The starting design is a nanobody (VHH) modelled against a Knr4/Smi1-like domain-containing protein, possibly a single domain of it. Every structure and every verdict on binding here comes from computation, not measurement.

Target sequence: MKKILKKISETAIKQGEFSFTPEQSEAKWLGNQPATLAEIEEAEARLGLTLPDDYKDFLLITNGFTTPNEHVDPSFSRINDVAFLKDVDPQLIEIWTENIELLDVAVKLARSIIVGGRDEEQYFLLIPPVIENADWEYWKFASWIPGEDPYEGLENYFINVLDFLKSA

Starting nanobody sequence: QVQLQESGGGLVQAGGSLRLSCKASGITVSKVAMTWYRQAPGKERELVALINQFGYERTVDSVKGRFTISRDNVQNTVYLEMNNLKPEDTAVYYCNAKDPETLEDYWGQGTQVTVSS

Modelled complex:
């Protein structure tokens, strides 16, 4: 995880195609200070959820991350700004629910939390399982159809971010 | 061939209003996602507002309550109504359409909005 985030940061800053803060450019780092265990535990209490280990491992590396390709790949929020999609964008869920062909997606949206992309073209969503000990789902989500773009986990997502940067 | 033509930009004083238009040809605005972006000098292009084929609308927090996206399906045109303009709204504003099948982006030429203090 940390190696990939460092490679994304170094590659994006070296290319110079995006605007970064002087602090980001000097440090060659698009992340933040790690979240504390207390911050993660407070967020789990606030959400009423146990967050997946993959996401918690990410937070212990960096509390949020600036993804360099904001048209395609959303940036990740600080843990304190993470909220349920239903509380942030209930209209999205309502419209998907009203379309019979989209109901399977709408049910997942109704359970999801937003971890990134709130002022961007696409959200990044984590979707808790309905069945105990099942895997969480990790989605980029756009407001067009098809909206969902699933990833096996955060490492898989960030590998695709890096591959896109290298192919540019 | 898809073409998007923006209009309605100009110079306005802070607190003023403008309405941007994006007239489309080669696509139907009610069948695709239509988006307004802006780019200020020395900054990356950023999302402003979007509307999709189902009527879902979203505006970013920095313009929420001030900007409204809408469309006219008869005129095949998308609008951005901008109220209570601030100097930080100064940018070139671009219309975008996204093909839902190919995910190709189509861009207009842009229209300059300049907000003086």
């Amino acid at each position: 995880m940390k190696k990939i985030l460092k490679k994304i940061s170094e590659t994006a800053i070296k290319q110079g195609e995006f605007s970064f803060t002087p602090e980001q450019s000097e440090a060659k780092w698009l992340g933040n200070q790690p979240a504390t265990l207390a911050e993660i535990e407070e967020a789990e209490a606030r959400l009423g959820l146990t967050l997946p280990d993959d996401y918690k491992d990410f937070l212990l590396i960096t509390n949020g991350f600036t993804t360099p390709n904001e048209h395609v790949d959303p940036s990740f929020s600080r843990i304190n700004d993470v909220a349920f999609l239903k509380d942030v964008d209930p209209q999205l869920i309502e419209i998907w629910t009203e379309n019979i062909e989209l109901l399977d997606v709408a049910v997942k949206l109704a359970r999801s939390i937003i971890v990134g992309g709130r002022d961007e073209e696409q959200y990044f969503l984590l979707i808790p399982p309905v069945i105990e000990n099942a895997d969480w789902e990790y989605w980029k989500f756009a407001s067009w159809i098809p909206g969902e773009d699933p990833y096996e986990g955060l490492e898989n997502y960030f590998i695709n971010v890096l591959d896109f940067l290298k192919s540019a | 061939q898809v073409q998007l033509q923006e209009s309605g930009g100009g110079l306005v004083q802070a607190g003023g209003s403008l309405r941007l238009s994006c007239k489309a040809s080669g696509i139907t605005v009610s069948k695709v996602a239509m988006t307004w972006y802006r780019q200020a000098p020395g900054k990356e292009r950023e999302l402003v507002a979007l509307i999709n084929q189902f009527g879902y609308e979203r505006t970013v927090d920095s313009v929420k309550g001030r900007f409204t996206i809408s469309r006219d399906n008869v005129q095949n045109t998308v609008y951005l109504e901008m109220n209570n303009l601030k100097p930080e709204d100064t940018a070139v504003y671009y219309c975008n359409a996204k093909d839902p099948e190919t995910l190709e982006d189509y861009w207009g030429q842009g229209t300059q909005v300049t907000v003086s203090s």

Residues are numbered sequentially along each chain, not by an antibody scheme. The binder's CDR2 lies across a target helix (Gln91, Leu92, Ile95) and a loop (Ser143, Trp144, Ile145). Binder Tyr56 hydrogen-bonds to target Asp89, while Asn52 and Arg58 bond to the target's backbone. From the binder's framework, Tyr37, Leu47, Val60 and Asp61 meet an acidic target loop, Asp119 to Glu121, and Glu44 rests on target Phe18 and Ser19. In CDR3, Lys98 forms a salt bridge with target Glu121.

All substitutions are in the binder. Each mutant is compared with the parent, the best design so far.

Q: What does F54L, in CDR2, do to the starting design?

A: It is predicted to improve binding, and the mutant becomes the parent. Leucine packs on target Ile95 and Ile145, as phenylalanine did. Elsewhere, binder Tyr56 gains target Trp96, the backbone of binder Arg45 bonds to target His71, and binder Asp105 no longer sits near the like charge of Glu121. The branched side chain may let the whole binder settle more comfortably.

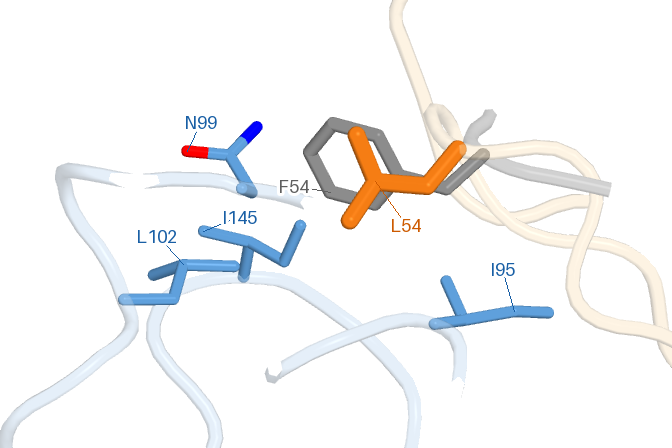
F54L beside target Ile95, Asn99, Leu102 and Ile145, with the old side chain gray, the new one orange and target residues blue. Throughout, dashed lines are the polar contacts of just the one model drawn; a bond that most other predictions lack is treated as absent in the text.

Q: How does L54W compare at the same position?

A: It performs about the same in silico, so Leu54 stays. Tryptophan keeps target Ile145 and trades Ile95 for Trp96, Leu102 and Trp144, while binder Leu50 loses target Ser143. This hydrophobic patch seems to have room for a large ring, but more partners bring no predicted advantage.

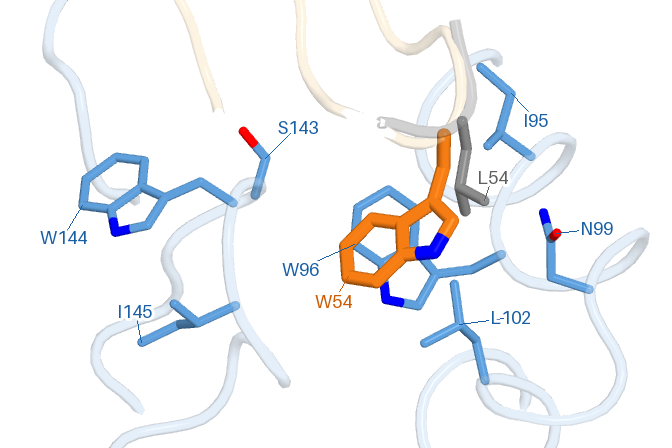
L54W among target Ile95, Trp96, Leu102, Trp144 and Ile145.

Q: What happens when Q53M and E57F in CDR2 join L103R in CDR3?

A: The mutant outperforms the parent in silico, and all three are carried forward. Gln53 only grazed target Trp144 and Ile145, whereas Met53 packs on both, as suits a flexible nonpolar side chain. Position 57 keeps its backbone hydrogen bond to target Gln91, and neither residue at 103 holds a steady contact. Binder Asn52 gains packing on target Ser143 as Leu50 loses it. Methionine offers the most visible explanation, though shedding negative charge near an acidic target could also help, and none is tested alone.

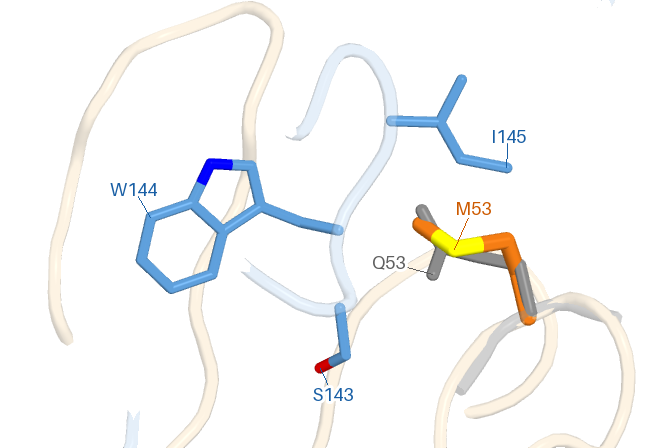
Q53M next to target Ser143, Trp144 and Ile145.

Q: How do M53Q, L54F and F57I fare together in CDR2?

A: They are predicted to impair binding severely and are dropped. Gln53 gives up the packing on target Trp144 and Ile145, while Phe54 and Ile57 keep their predecessors' contacts. Binder Arg58 loses its bond to the backbone of target Arg118 and Asp61 its packing on Asp119, though Glu44 gains packing on Ser19. Undoing the earlier gain at 54 probably contributes, but the shares cannot be separated.

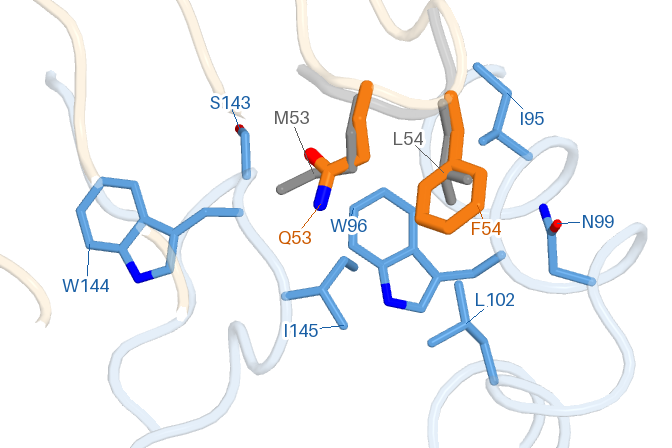
L54F and M53Q with target Ile95, Trp96, Trp144 and Ile145.

Q: What is the effect of L50E, at the start of CDR2?

A: The mutant underperforms badly in silico, so Leu50 remains. The leucine lightly touches target Glu121 and Ser143, and with glutamate no reliable pose emerges. A likely reason is that a carboxylate here would be partly buried beside the target's own negative charges. Even a lightly engaged position can be demanding about chemistry.

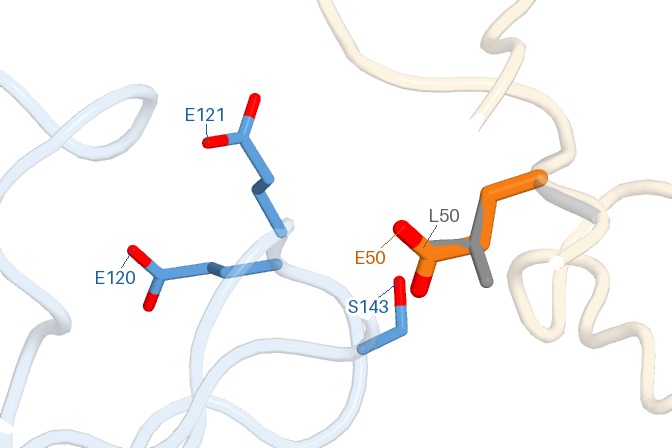
L50E laid onto the parent's pose, near target Glu120, Glu121 and Ser143.

Q: And N96R, at the base of CDR3?

A: This substitution is predicted to improve binding and enters the parent. Asn96 had no lasting contact, but arginine is long enough to form a salt bridge with target Glu121, and binder Leu50 now packs on that residue too. Together with L50E, this suggests that the acidic loop favors positive charge nearby.

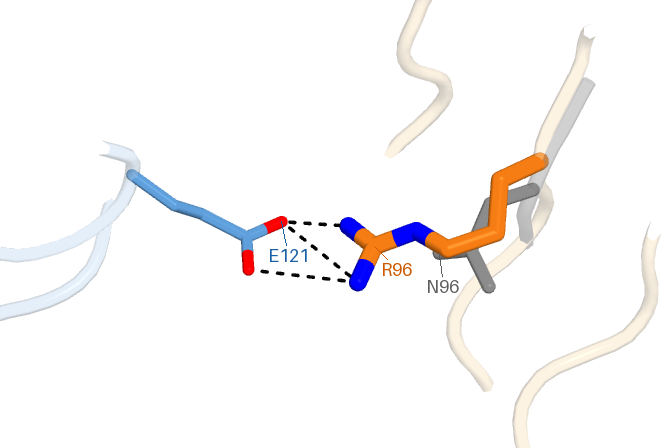
N96R and target Glu121.

Q: What follows from A33M in CDR1 with M53I and Y56T in CDR2?

A: Predicted binding is greatly impaired, and the parent stands. The mutant cannot be placed with confidence. In the parent, Ala33 packs on target Trp144, Met53 on Trp144 and Ile145, and Tyr56 bonds to Asp89 while touching Gln91, Leu92, Ile95, Trp96 and Ser143. Threonine is too short to span that surface, methionine may crowd position 33, and isoleucine is less pliable at 53. Any of these could be responsible.

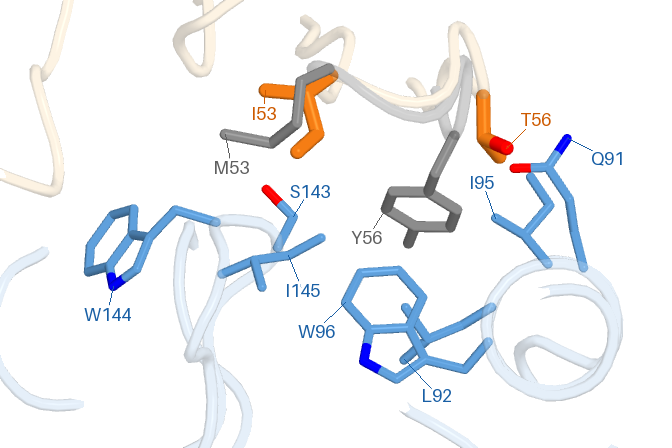
Y56T and M53I laid onto the parent's pose, with target Gln91, Leu92, Ile95, Trp144 and Ile145.

Q: How does the design respond to F57I with R96N?

A: It underperforms by a wide margin in silico, and neither is kept. Ile57 preserves the backbone bond to target Gln91, but Asn96 forfeits the salt bridge to Glu121, and binder Asp105 again lies near that like charge. Binder Ala33 also loses target Trp144, Leu50 loses Glu121, and Arg58 loses its bond to Arg118. The missing arginine is a plausible cause, although a cost from Ile57 cannot be excluded.

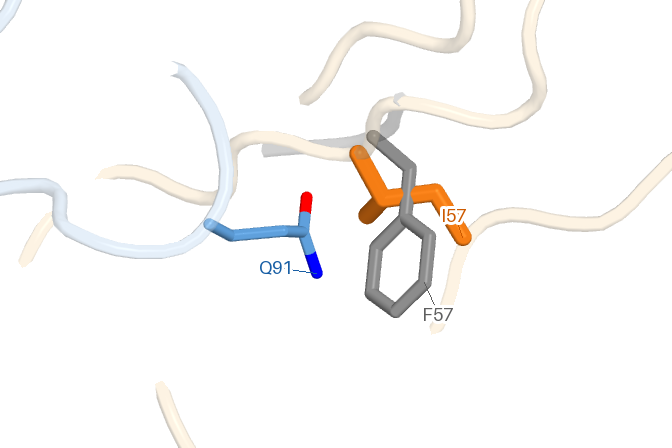
F57I beside target Gln91.

Q: What about N52K and G55R in CDR2, plus P100F in CDR3?

A: A large impairment of binding is predicted, so the set is discarded. No dependable pose is found. In the parent, Asn52 packs on target Ser143 and bonds to its backbone, while Gly55 brushes Ile95 and Pro100 brushes Ile145. All three replacements are bulkier, and removing glycine and proline may reshape the loops. Added positive charge, it seems, is no help unless the side chains fit.

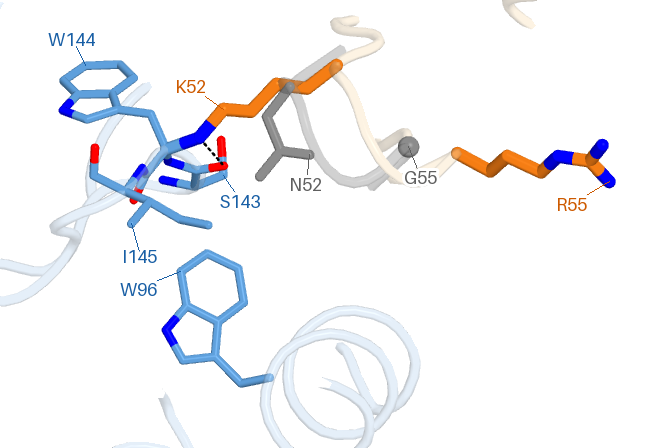
N52K and G55R near target Trp96, Ser143, Trp144 and Ile145.

Q: Does S30K, in CDR1, make a difference?

A: Predicted binding is essentially unchanged, and the parent keeps Ser30. Neither serine nor lysine engages the target steadily. Binder Leu54 loses a contact it makes with target Trp96 in this parent, at no evident cost.

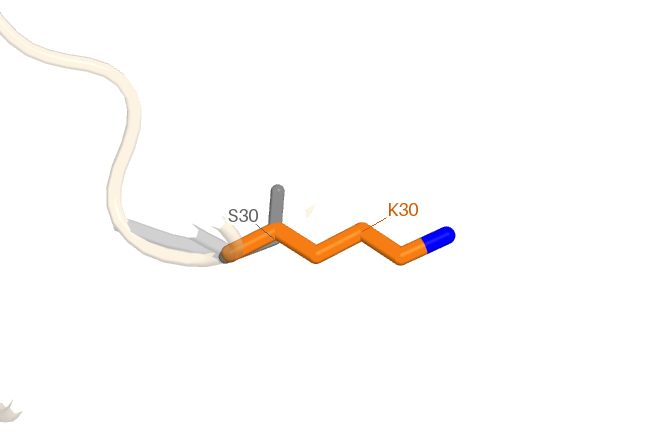
S30K, with no target residue close enough to be drawn.

Q: How does L54Y in CDR2 combine with R103M in CDR3?

A: The pair underperforms in silico and is not adopted. Tyr54 keeps target Ile145 but leaves Ile95 and Trp96 for Asn99, Leu102 and a hydrogen bond to Glu101. Met103 packs on target Trp144, which arginine only skimmed, and binder Leu50 loses Glu121. The new contacts may not repay the lost hydrophobic packing or positive charge. Size alone is an unlikely explanation, since tryptophan is tolerated at 54.

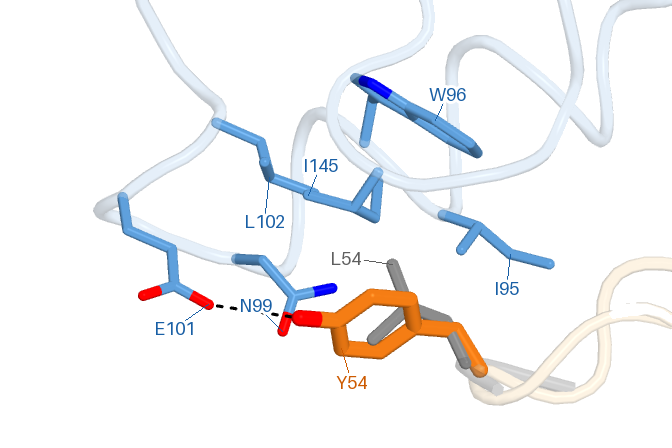
L54Y with target Ile95, Trp96, Asn99, Glu101, Leu102 and Ile145.

Q: What comes of pairing L54Q with P100S?

A: The mutant falls far short of the parent in silico and is set aside. It has no trustworthy pose. Glutamine puts a polar amide where leucine packed on target Ile95, Trp96 and Ile145, which probably suits that oily surface poorly. Serine may also loosen CDR3, where proline just touched Ile145.

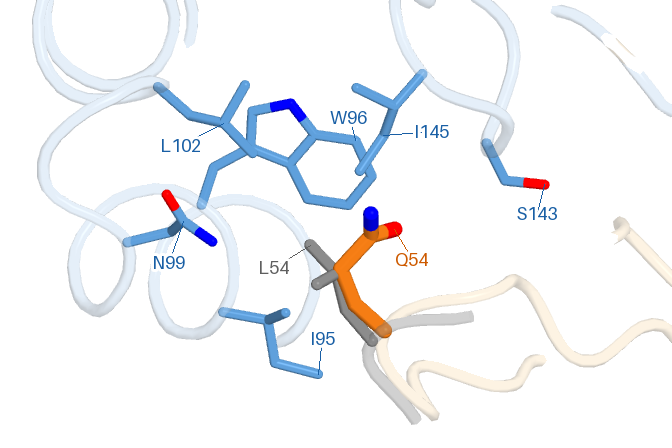
L54Q laid onto the parent's pose, near target Ile95, Trp96, Leu102 and Ile145.

Q: What does E101S do in CDR3?

A: It matches the parent in silico and is not retained. Neither side chain makes a stable target contact, so this negative charge appears too remote for its removal to matter.

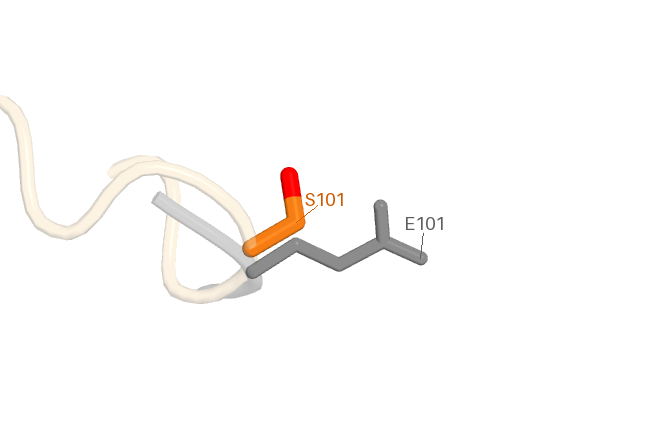
E101S, with no target residue near enough to be drawn.

Q: How does D105E, also in CDR3, perform?

A: Little change in binding is predicted, leaving the parent as it is. Aspartate had no steady partner. Glutamate carries the same charge one carbon farther out and just reaches target His71.

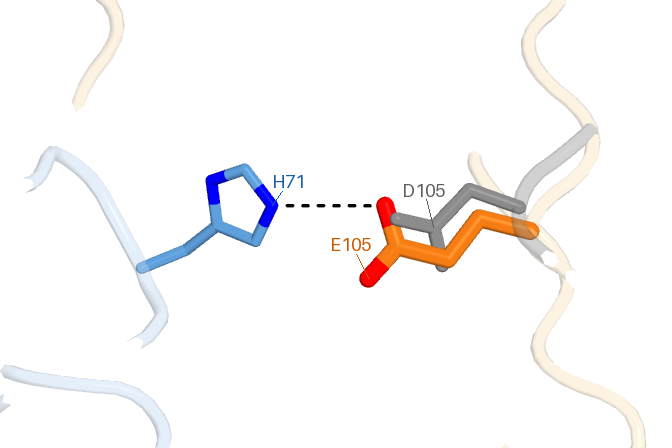
D105E beside target His71.

Q: What happens when S30K and D105E are made together?

A: The double mutant outperforms the parent in silico, and both are carried forward. Lys30 still has no steady partner, Glu105 only grazes target His71, and binder Leu54 loses target Trp96. Each substitution was about neutral alone, and the contacts do not explain the gain.

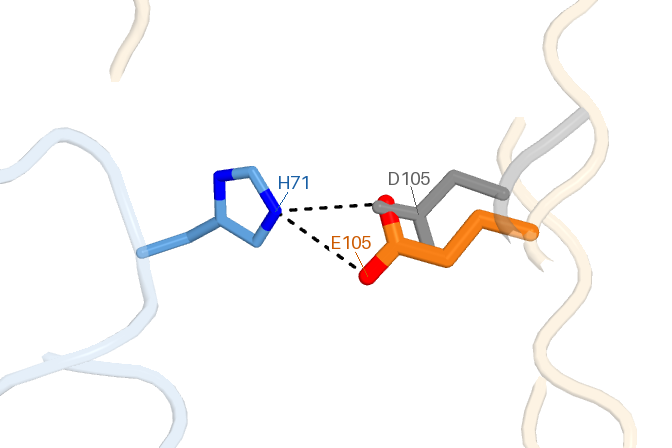
D105E in the double mutant, with target His71.

Q: What is the result of L54F with R96N?

A: They are predicted to impair binding heavily, so the parent is retained. Phe54 still packs on target Ile95 and Ile145, but Asn96 cannot make the salt bridge to Glu121. Binder Ala33 and Met53 both lose target Trp144, and Leu50 loses Glu121. Each substitution reverses one that helped on its own, so both probably contribute.

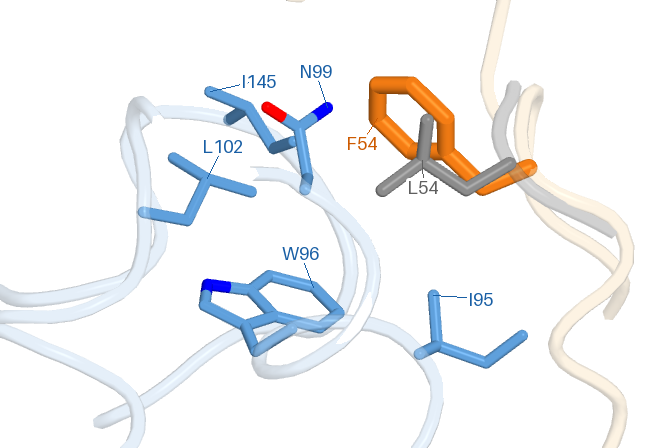
L54F among target Ile95, Trp96, Asn99, Leu102 and Ile145.

The best design overall carries S30K, Q53M, F54L, E57F, N96R, L103R and D105E. It far outperforms the starting design in silico, and its interface is predicted with confidence.

Final nanobody sequence: QVQLQESGGGLVQAGGSLRLSCKASGITVKKVAMTWYRQAPGKERELVALINMLGYFRTVDSVKGRFTISRDNVQNTVYLEMNNLKPEDTAVYYCRAKDPETREEYWGQGTQVTVSS

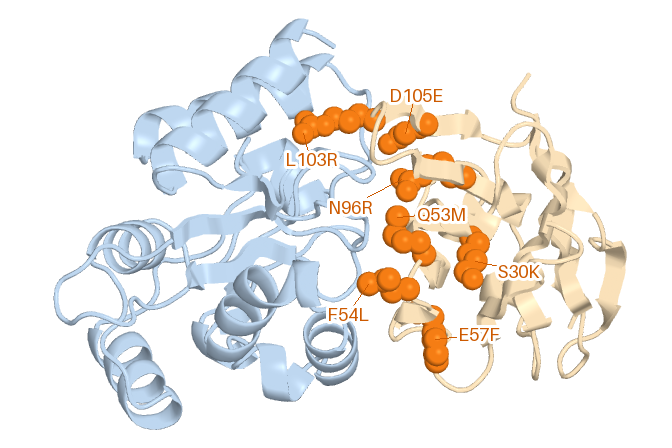
The whole final complex, with the target pale blue, the binder pale orange and side chains that differ from the start as orange spheres.

For this target, the predictions favor nonpolar side chains against Ile95, Trp144 and Ile145. At binder position 54, leucine beats phenylalanine and ties with tryptophan. Methionine packs well at 53, though it is never tested alone. Beside target Glu121, they favor arginine at 96 and leucine over glutamate at 50.

The rest of the modelled interface rests on binder Tyr56 along the helix, Asn52 at target Ser143, Ala33 and Lys98 on Trp144, and Arg58 bonding to the acidic loop's backbone and to Tyr123. Framework residues Tyr37, Glu44, Leu47, Val60 and Asp61 add contacts but are never varied. Lys30 and Glu105 help only as a pair.

The clearest things to avoid are an acid at 50 and the loss of Arg96. The predictions also disfavor, though only in combined mutants, polar residues at 54, a short side chain at 56, isoleucine at 57, and added bulk at 33, 52, 55 or 100.